# Side-chain substitutions in an antibody Fv against a DUF6265 protein

The target was a DUF6265 domain-containing protein from Bacteroidota.

Target sequence: MKKIFFLLCTTLILSCTNKTNETKETESTNKSEIKTSENFDWLLGNWKRLNDEAGNETFESWQKINETEYQGVGFTLKNGDTISQEKMQLVKQNNQWNVSVSIPSEPQATVFKLTQIDNHSFICENELNDFPKKIEYWFEGKNLKAKISNSDMEIAFDFEKIK

Starting Fv, with heavy and light chains each numbered sequentially: VH: QVQLQQSGPRLVRPSQTLSLTCAISGDSSSSSVIVLSWIRQSPSRGLEWLGRTLVFWSVFNDYAVSVKSRITVNPDTSRNQFTLQLNSVTPEDTALYYCARQGPGLRTRSKEYWGQGTLVTVSS VL: QSALTQPASVSGSPGQSITISCTGTSSDIGGGYSVTWYQQHPDKAPKVLLYYDNKRESGVSSRFSGSKSGNTASLTISGLQAEDQADYHCSSYDSSSTLVFGGGTKLTVL

Structure prediction before any mutation:
């Protein structure tokens, strides 16, 4: 039972059994020293997913509310119809950043605790959730990347900024 | 129930900017994304999509290649309106201009609503 | 030039059936994008008849039906009535997030 759809549940389950393990072939992991600067301004803007299934258009948008809160929305259109939507809040409370994810049909948000924060990336987790248990965001070149996963499967997103 | 009402000048001189407004009533707010479009129609070109804006708390625009360098679509959510600006018009921009709205529709197919149309003549 | 090709006109007598075609490419109709059909009477805005290739909008008579194969979609009107005399348009999104229309078809009911 999945309590949460991170955009993707509506797009694809398909046979894209993406066996691409989380290969952390990395480039600048050296900058992962403990950071007290918690700036997520690199999320800001409007983003469009590359390589959607034909007929689908997936978007994500982030805005800054204040120094302890960012808000995001993700949605997918099919022929102009909104077929899925999620709202996200990245909020610091009690010295802990969390991501809360809400979908219109669910009364309660699902909360993911940030477990890793770096210059242009973060990981948040909720082990009690069925799928996903982990959400990752990071930059690669000019693209915003995300991945949602549990022990059995993962789904990747590649977003390009919209001018 | 949802109604789109258009307004703006009907005669525009060549090289000026064509400006039209579309006001939306009868359905409001939803927490879902709304798609707002401008389309024009002429005897020689038929229906021609000019562009769209996707509206929630932020804005995404897509424009037709043929007008991309001259067009701007601006939503005004505080007045429940959106506008078309088309710069540097020529007589070939003479057409019947429509605005249209689709959404919100997460649970059911969203209805598509069109404005009444505004015939704009570009002439000296 | 319309991105989607429709016949310029078709005609039929009351009670007959007619079909209007809409042909695109592998970047739109043939690429998995759905077709919307519109009816437009003189001096009126277009109204959606069918969406997602063959689904009727609320209030549309079952005399209107749609189908799609390959790059071509078809609107069929059975049991023609005088009120069906109108222009008919098809549209589809394409792989560039552009909405494209057919050239339109004038239906005359004789």
């Amino acid at each position: 039972m999945k309590k949460i759809f991170f955009l993707l549940c509506t797009t694809l389950i398909l046979s894209c059994t993406n066996k691409t393990n989380e290969t952390k072939e990395t480039e600048s992991t050296n900058k992962s020293e403990i950071k007290t600067s918690e700036n997520f301004d690199w999320l800001l803007g409007n983003w469009k997913r590359l390589n959607d299934e034909a007929g689908n258009e997936t978007f994500e948008s982030w805005q800054k509310i204040n120094e302890t809160e960012y808000q995001g929305v993700g949605f997918t259109l099919k022929n102009g119809d909104t077929i899925s939507q999620e709202k996200m809040q990245l909020v610091k409370q009690n010295n802990q950043w969390n991501v809360s994810v809400s979908i219109p049909s669910e009364p309660q948000a699902t909360v993911f605790k940030l477990t890793q924060i770096d210059n242009h990336s973060f990981i948040c987790e909720n082990e009690l959730n069925d799928f996903p248990k982990k959400i990752e965001y990071w930059f690669e070149g000019k693209n915003l990347k995300a991945k949602i996963s549990n022990s059995d499967m993962e789904i990747a997103f590649d977003f390009e900024k919209i001018k | 129930q949802v109604q789109l009402q258009q307004s703006g000048p009907r005669l525009v001189r060549p090289s000026q900017t064509l400006s039209l407004t579309c006001a939306i009533s009868g359905d409001s707010s939803s927490s879902s994304v709304i798609v707002l479009s401008w389309i024009r129609q002429s005897p020689s070109r038929g229906l021609e999509w000019l562009g769209r804006t996707l509206v929630f708390w932020s804005v995404f625009n897509d424009y037709a290649v043929s007008v991309k360098s001259r067009i701007t679509v601006n939503p005004d959510t505080s007045r429940n309106q959106f506008t078309l600006q088309l710069n540097s018009v020529t007589p070939e921009d003479t057409a019947l201009y429509y605005c249209a709205r689709q959404g919100p529709g997460l649970r059911t197919r969203s209805k598509e609503y069109w404005g009444q149309g505004t015939l704009v003549t570009v002439s000296s | 030039q319309s991105a989607l090709t429709q016949p310029a006109s078709v005609s039929g007598s009351p009670g007959q059936s007619i079909t209007i075609s809409c042909t695109g490419t592998s970047s739109d109709i043939g690429g998995g994008y759905s077709v919307t059909w519109y009816q437009q009477h003189p001096d009126k805005a277009p109204k959606v008849l069918l969406y997602y290739d063959n689904k009727r909008e609320s209030g549309v008579s079952s005399r209107f039906s749609g189908s799609k194969s390959g790059n071509t979609a078809s609107l069929t009107i059975s049991g023609l009535q005088a009120e069906d005399q109108a222009d008919y348009h098809c549209s589809s999104y394409d792989s560039s997030s552009t909405l494209v229309f057919g050239g339109g078809t004038k239906l005359t009911v004789l």

All structures and outcomes described here were computed, and none was measured in an assay.

## Trial 1: heavy R109D

Modelled in complex with the target, the heavy R109D variant seemed to bind about as well as the starting design, which remained the baseline. The CDR-H3 arginine had only grazed target D81, and aspartate made no lasting contact. The position was probably too peripheral for a charge reversal to matter.

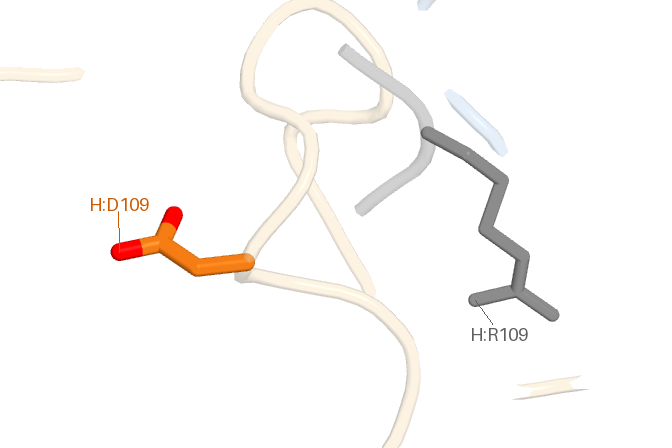
Heavy R109D with the old binder laid onto the new pose, the old side chain gray and the new orange; target residues, blue in close-ups, are too distant to appear. Each close-up shows one of several predicted models, with close polar atoms joined by dashes; a bond that most other predictions lack is treated as absent in the text.

## Trial 2: light Y93T

The binder carrying light Y93T was predicted to underperform the baseline and was set aside. The CDR-L3 tyrosine had rested against target loop residue N79. Threonine may have been too short to replace the ring, but the variant could not be placed reliably on the target, so its contacts remained uncertain.

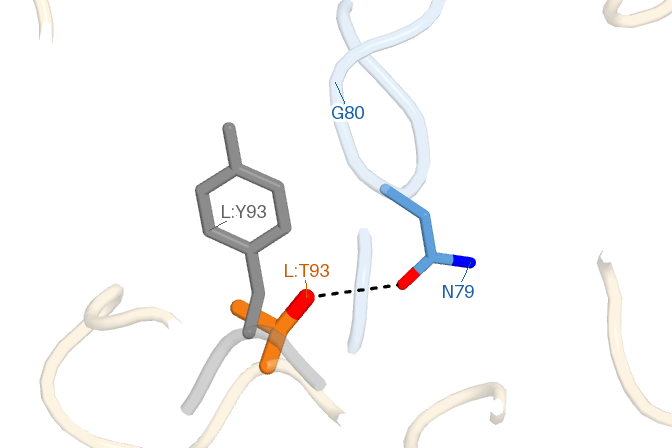
Light Y93T with target N79 and G80.

## Trial 3: heavy F60I

Under heavy F60I, interaction with the target was expected to be strongly favoured, and this variant became the baseline. The CDR-H2 phenylalanine had contacted target N46, F59, S61, F75 and I162. Isoleucine kept N46, F59 and I162, while nearby heavy W57 gained packing and a hydrogen bond with target S61. The smaller hydrophobic side chain plausibly let its neighbour settle against the target's strands.

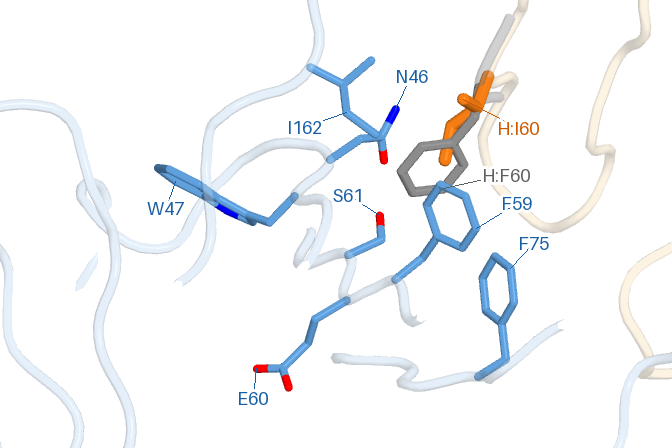
Heavy F60I among target N46, F59, S61, F75 and I162.

## Trial 4: heavy V33T

With heavy V33T applied, predicted binding fell sharply, and valine was retained. Both residues at this CDR-H1 position lay against target F75. Threonine added hydrogen bonds with target T82 and Q85, but those from heavy W57 to target S61 and heavy S110 to target D81 disappeared. Since the side chains are similar in shape, burying a hydroxyl beside an aromatic ring may have cost more than the new bonds returned.

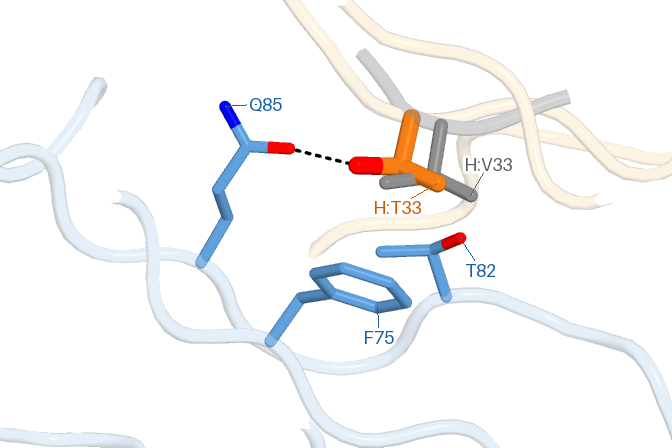
Heavy V33T with target F75, T82 and Q85.

## Trial 5: heavy V33L

Heavy V33L appeared to impair modelled binding and was not kept. Leucine preserved the contact with target F75 and reached T82. However, heavy W57 stopped packing against target S61, and CDR-H3 lost hydrogen bonds to target N79 and D81. Hydrophobicity alone seemed insufficient, perhaps because the extra bulk shifted the surrounding loops.

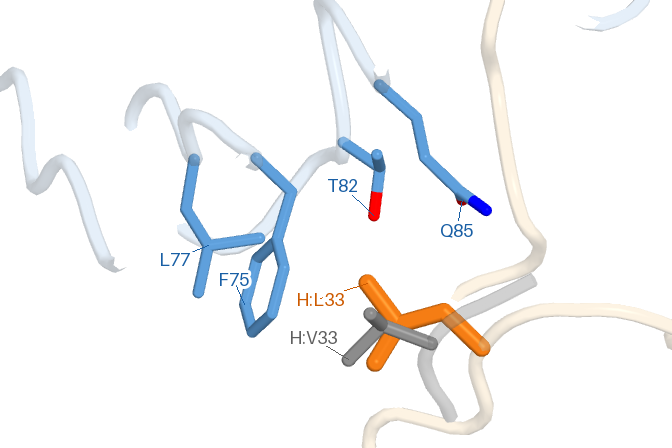
Heavy V33L beside target F75, L77, T82 and Q85.

## Trial 6: heavy V33N

Heavy V33N was predicted to weaken binding greatly, so valine again stayed. No dependable model of the complex emerged to show what replaced its packing against target F75. Both polar replacements had now fared worse than leucine, suggesting a site suited to a small nonpolar group.

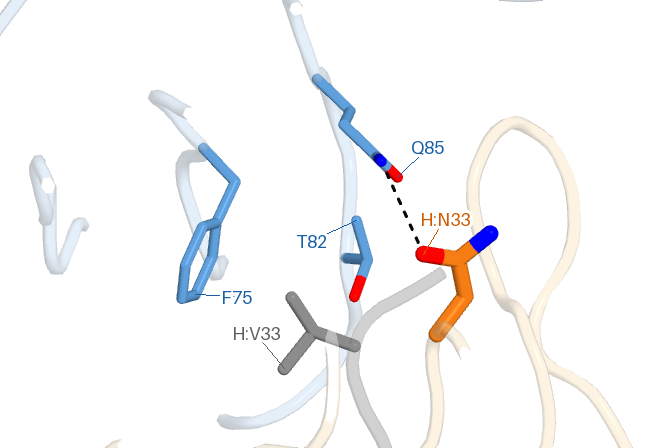
Heavy V33N with target F75, T82 and Q85.

## Trial 7: heavy G105N

The modelled heavy G105N variant was seemingly no different as a binder, and the baseline stood. Glycine and asparagine alike only brushed target T82. This CDR-H3 position apparently had room for a side chain but offered the amide no useful partner.

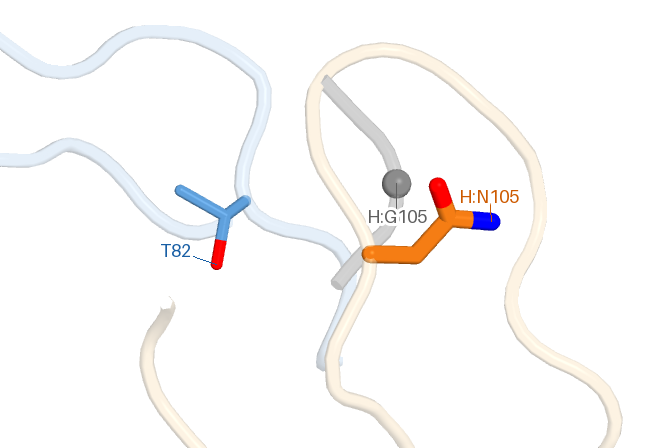
Heavy G105N near target T82.

## Trial 8: heavy R109D

The binder carrying heavy R109D, now on the heavy F60I background, matched the baseline in predicted binding and was not adopted. Arginine's faint contact with target D81 again vanished, as did a backbone hydrogen bond between heavy S110 and that residue. Light Y52 gained packing against target K78. As before, the charge here seemed to matter little.

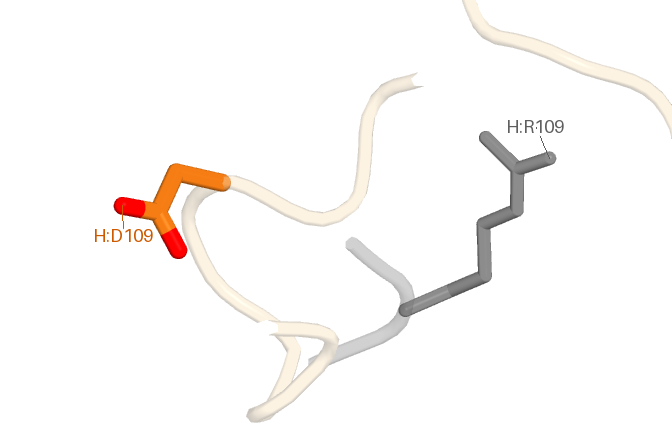
Heavy R109D with the old binder laid onto the new pose and no target residue near enough to draw.

## Trial 9: heavy Q102K

Under heavy Q102K, binding was expected to be favoured, and the substitution joined heavy F60I in the baseline. The CDR-H3 glutamine had lain against target G80 and hydrogen-bonded to D81 and the N79 backbone. In this model, lysine gave up the G80 contact, kept the backbone bond and formed a salt bridge with D81. Light S34 also gained a hydrogen bond to target N79. Giving the target's carboxylate a positively charged partner probably accounted for the gain.

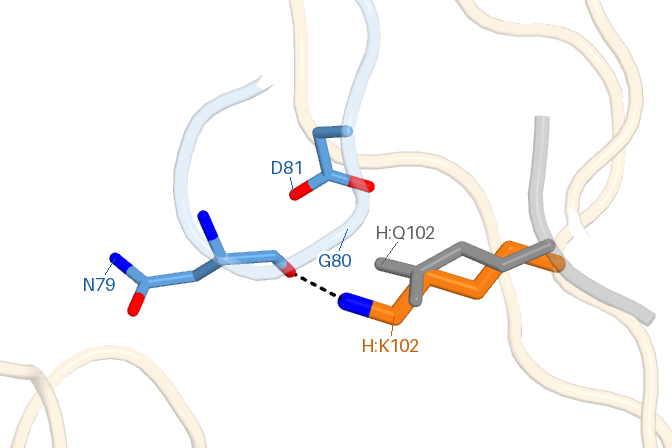
Heavy Q102K with target N79, G80 and D81.

## Trial 10: heavy W57N

With heavy W57N applied, computed binding was maintained, and the baseline did not change. The CDR-H2 tryptophan had spread across target S61, W62, Q63, Q71, G72 and V73, whereas asparagine touched only V73. Elsewhere, heavy V35 lost contact with target L77, but heavy L54 met target F75 and heavy V59 gained a backbone hydrogen bond to target N46. These gains may have compensated, or the ring contributed less than its broad footprint implied.

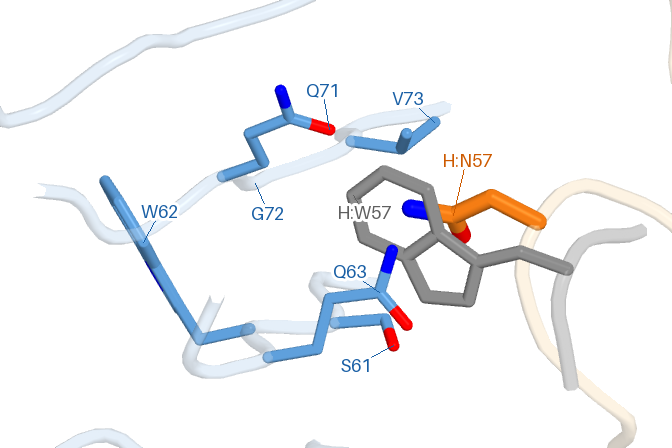
Heavy W57N among target S61, W62, Q63, Q71, G72 and V73.

## Trial 11: heavy R52Y

Heavy R52Y appeared to impair predicted binding severely and was discarded. The CDR-H2 arginine had formed a salt bridge with target E57, despite lying near the like charge of target K48. Tyrosine removed that repulsion but offered E57 only a neutral hydrogen bond. The ion pair was apparently worth much more than the repulsion cost.

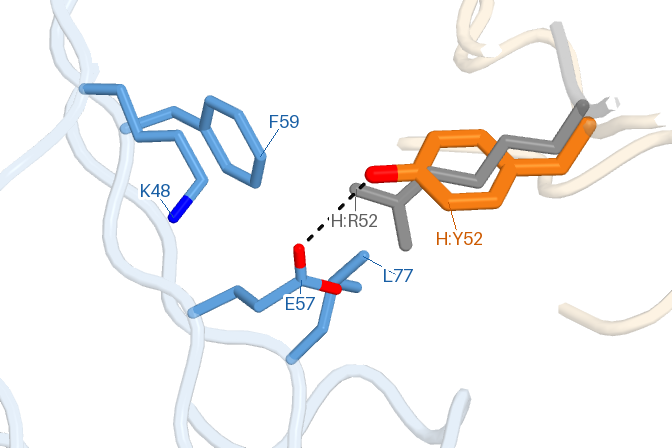
Heavy R52Y with target K48, E57, F59 and L77.

## Trial 12: light S97K

Light S97K was predicted to leave binding essentially unchanged, and serine stayed. That CDR-L3 serine had hydrogen-bonded to target K48 and E57. Lysine instead leaned against E57 and bonded to the backbone of target N56, perhaps an even exchange. Although it brought a positive charge near a glutamate, no salt bridge appeared.

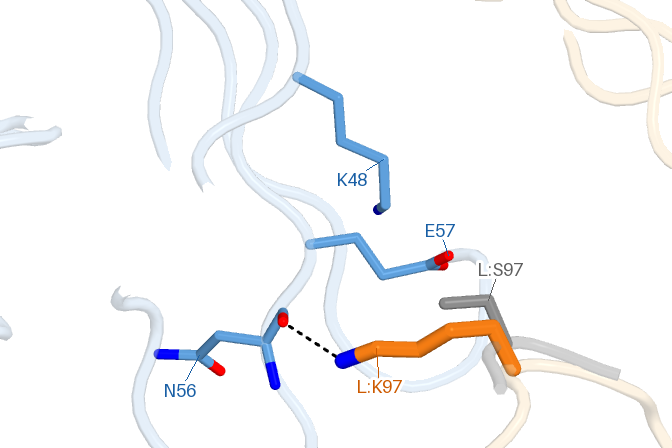
Light S97K beside target K48, N56 and E57.

## Trial 13: heavy F56H

Modelled with the target, the heavy F56H variant seemed a far weaker binder and was dropped. The CDR-H2 phenylalanine had covered target S61, V73 and F75. Histidine kept V73 and F75 but lost S61, which also lost its hydrogen bond from heavy W57. The smaller, more polar ring probably suited this largely hydrophobic strand surface poorly.

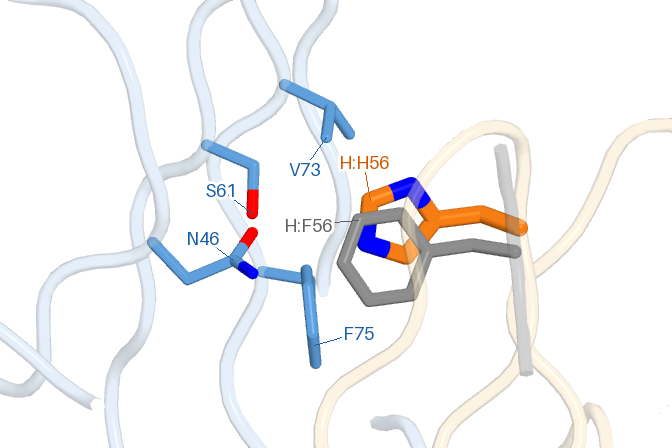
Heavy F56H with target N46, S61, V73 and F75.

## Trial 14: heavy S32R

The binder carrying heavy S32R fell below the baseline in computed binding and was not carried forward. Both residues at this CDR-H1 position made only glancing contact with target Q85. Other contacts were gained, including a backbone hydrogen bond from heavy V33 to that same target residue, so the contacts did not explain the decline.

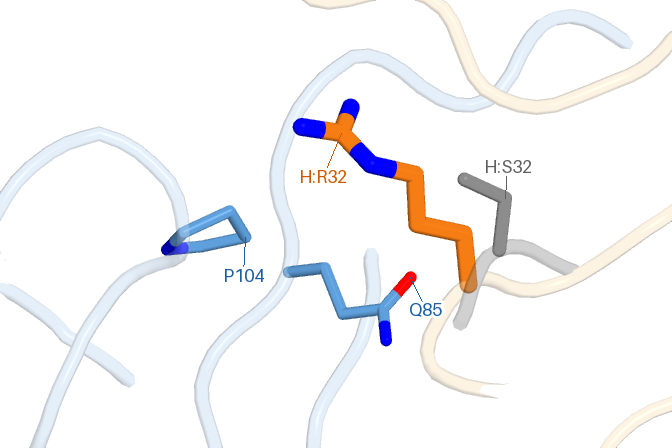
Heavy S32R near target Q85 and P104.

## Trial 15: heavy R107G

Under heavy R107G, interaction was predicted to be favoured, and the substitution entered the baseline alongside heavy F60I+Q102K. In the preceding baseline, this CDR-H3 arginine had held no persistent contact with the target. Glycine formed a main-chain hydrogen bond with the backbone of target T82, and heavy L54 gained packing against target F75. Glycine's conformational freedom may have allowed the backbones to approach.

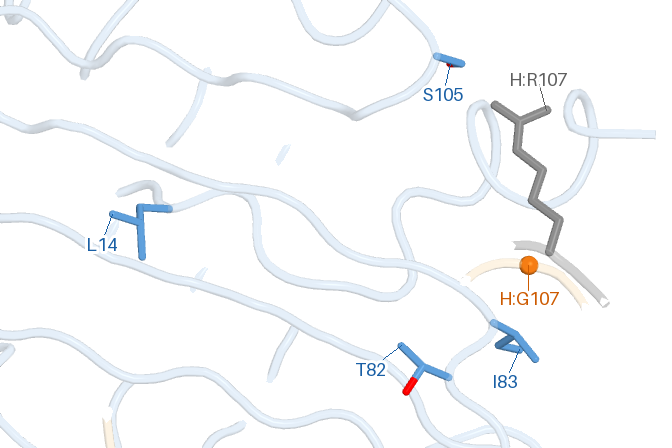
Heavy R107G with target L14, T82, I83 and S105.

## Trial 16: heavy G105S

With heavy G105S applied, expected binding stayed about level, and glycine was retained. Serine, like glycine, scarcely reached target T82. Hydrogen bonds appeared from heavy K102 to the target N79 backbone and from heavy S110 to target D81, without evident benefit. Together with the asparagine result, this suggested a tolerant position.

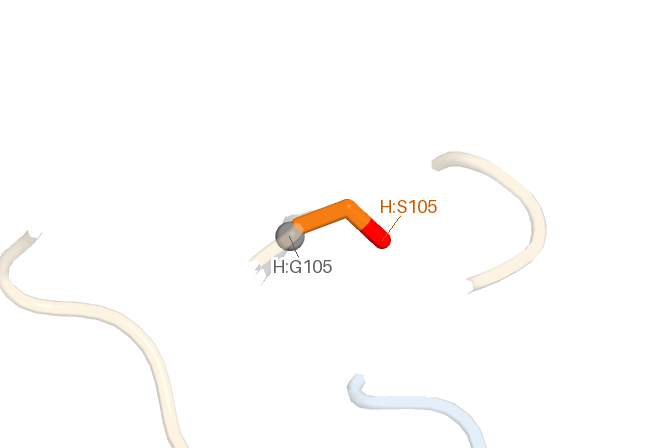
Heavy G105S, with no target residue close enough to draw.

## Trial 17: heavy W57Y

Heavy W57Y appeared to impair binding in the model, so tryptophan remained. Tyrosine kept target V73 and reached K87, but lost the hydrogen bond to S61 and the packing against S61, Q63, Q71 and G72. Heavy F56 exchanged its contact with target S61 for Q85, and heavy S58 switched its hydrogen bond from target N46 to S61. Because asparagine had been tolerated here, this rearrangement of CDR-H2 was a likelier cause than the loss of tryptophan's contacts alone.

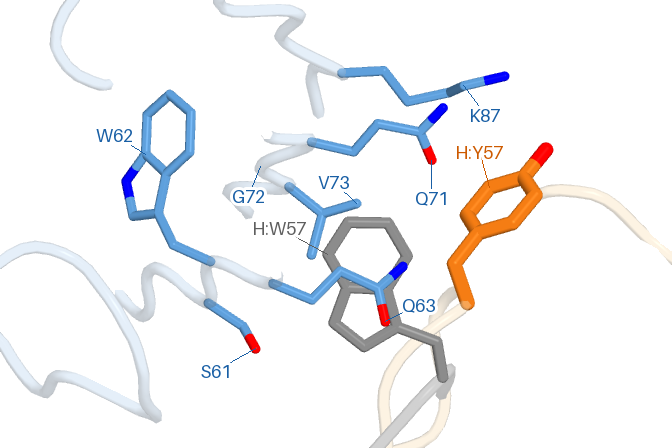
Heavy W57Y among target S61, Q63, Q71, G72, V73 and K87.

## The final design: heavy F60I+Q102K+R107G

The best design overall carried heavy F60I+Q102K+R107G and an unchanged light chain. It ranked far above the start in predicted binding, and its interface was modelled with confidence.

Final sequence: VH: QVQLQQSGPRLVRPSQTLSLTCAISGDSSSSSVIVLSWIRQSPSRGLEWLGRTLVFWSVINDYAVSVKSRITVNPDTSRNQFTLQLNSVTPEDTALYYCARKGPGLGTRSKEYWGQGTLVTVSS VL: QSALTQPASVSGSPGQSITISCTGTSSDIGGGYSVTWYQQHPDKAPKVLLYYDNKRESGVSSRFSGSKSGNTASLTISGLQAEDQADYHCSSYDSSSTLVFGGGTKLTVL

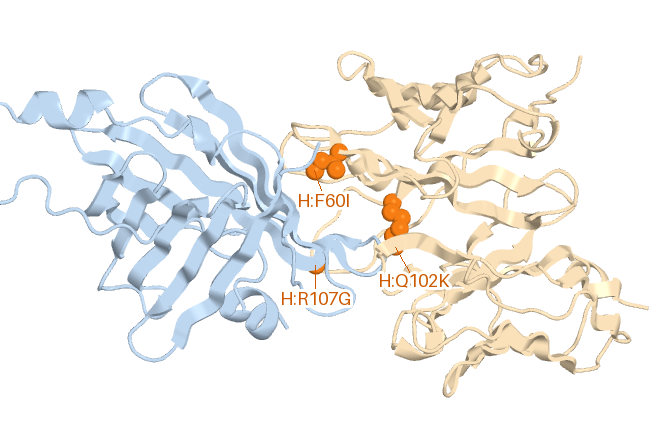
The final complex, with the target pale blue, the binder pale orange and heavy F60I+Q102K+R107G marked by orange spheres.

## What the target wanted from a binder

On the target's strands, around F59, V73 and F75, the predictions favoured nonpolar side chains of well-matched size: valine at heavy 33, phenylalanine at heavy 56 and isoleucine at heavy 60. At the acidic sites they favoured salt bridges, from heavy R52 to target E57 and from heavy K102 to target D81. Along target N79 to T82, they preferred tyrosine at light 93 for packing and glycine at heavy 107 for a backbone hydrogen bond.

Heavy 105, heavy 109 and light 97 tolerated the substitutions tried, while heavy 57 accepted tryptophan or asparagine but fared worse with tyrosine. Leucine at heavy 33, arginine at heavy 32 and threonine at light 93 were also disfavoured. Above all, the predictions argued against placing polar residues at heavy 33 or 56, keeping the bulkier phenylalanine at heavy 60, or giving up the salt bridge at heavy 52.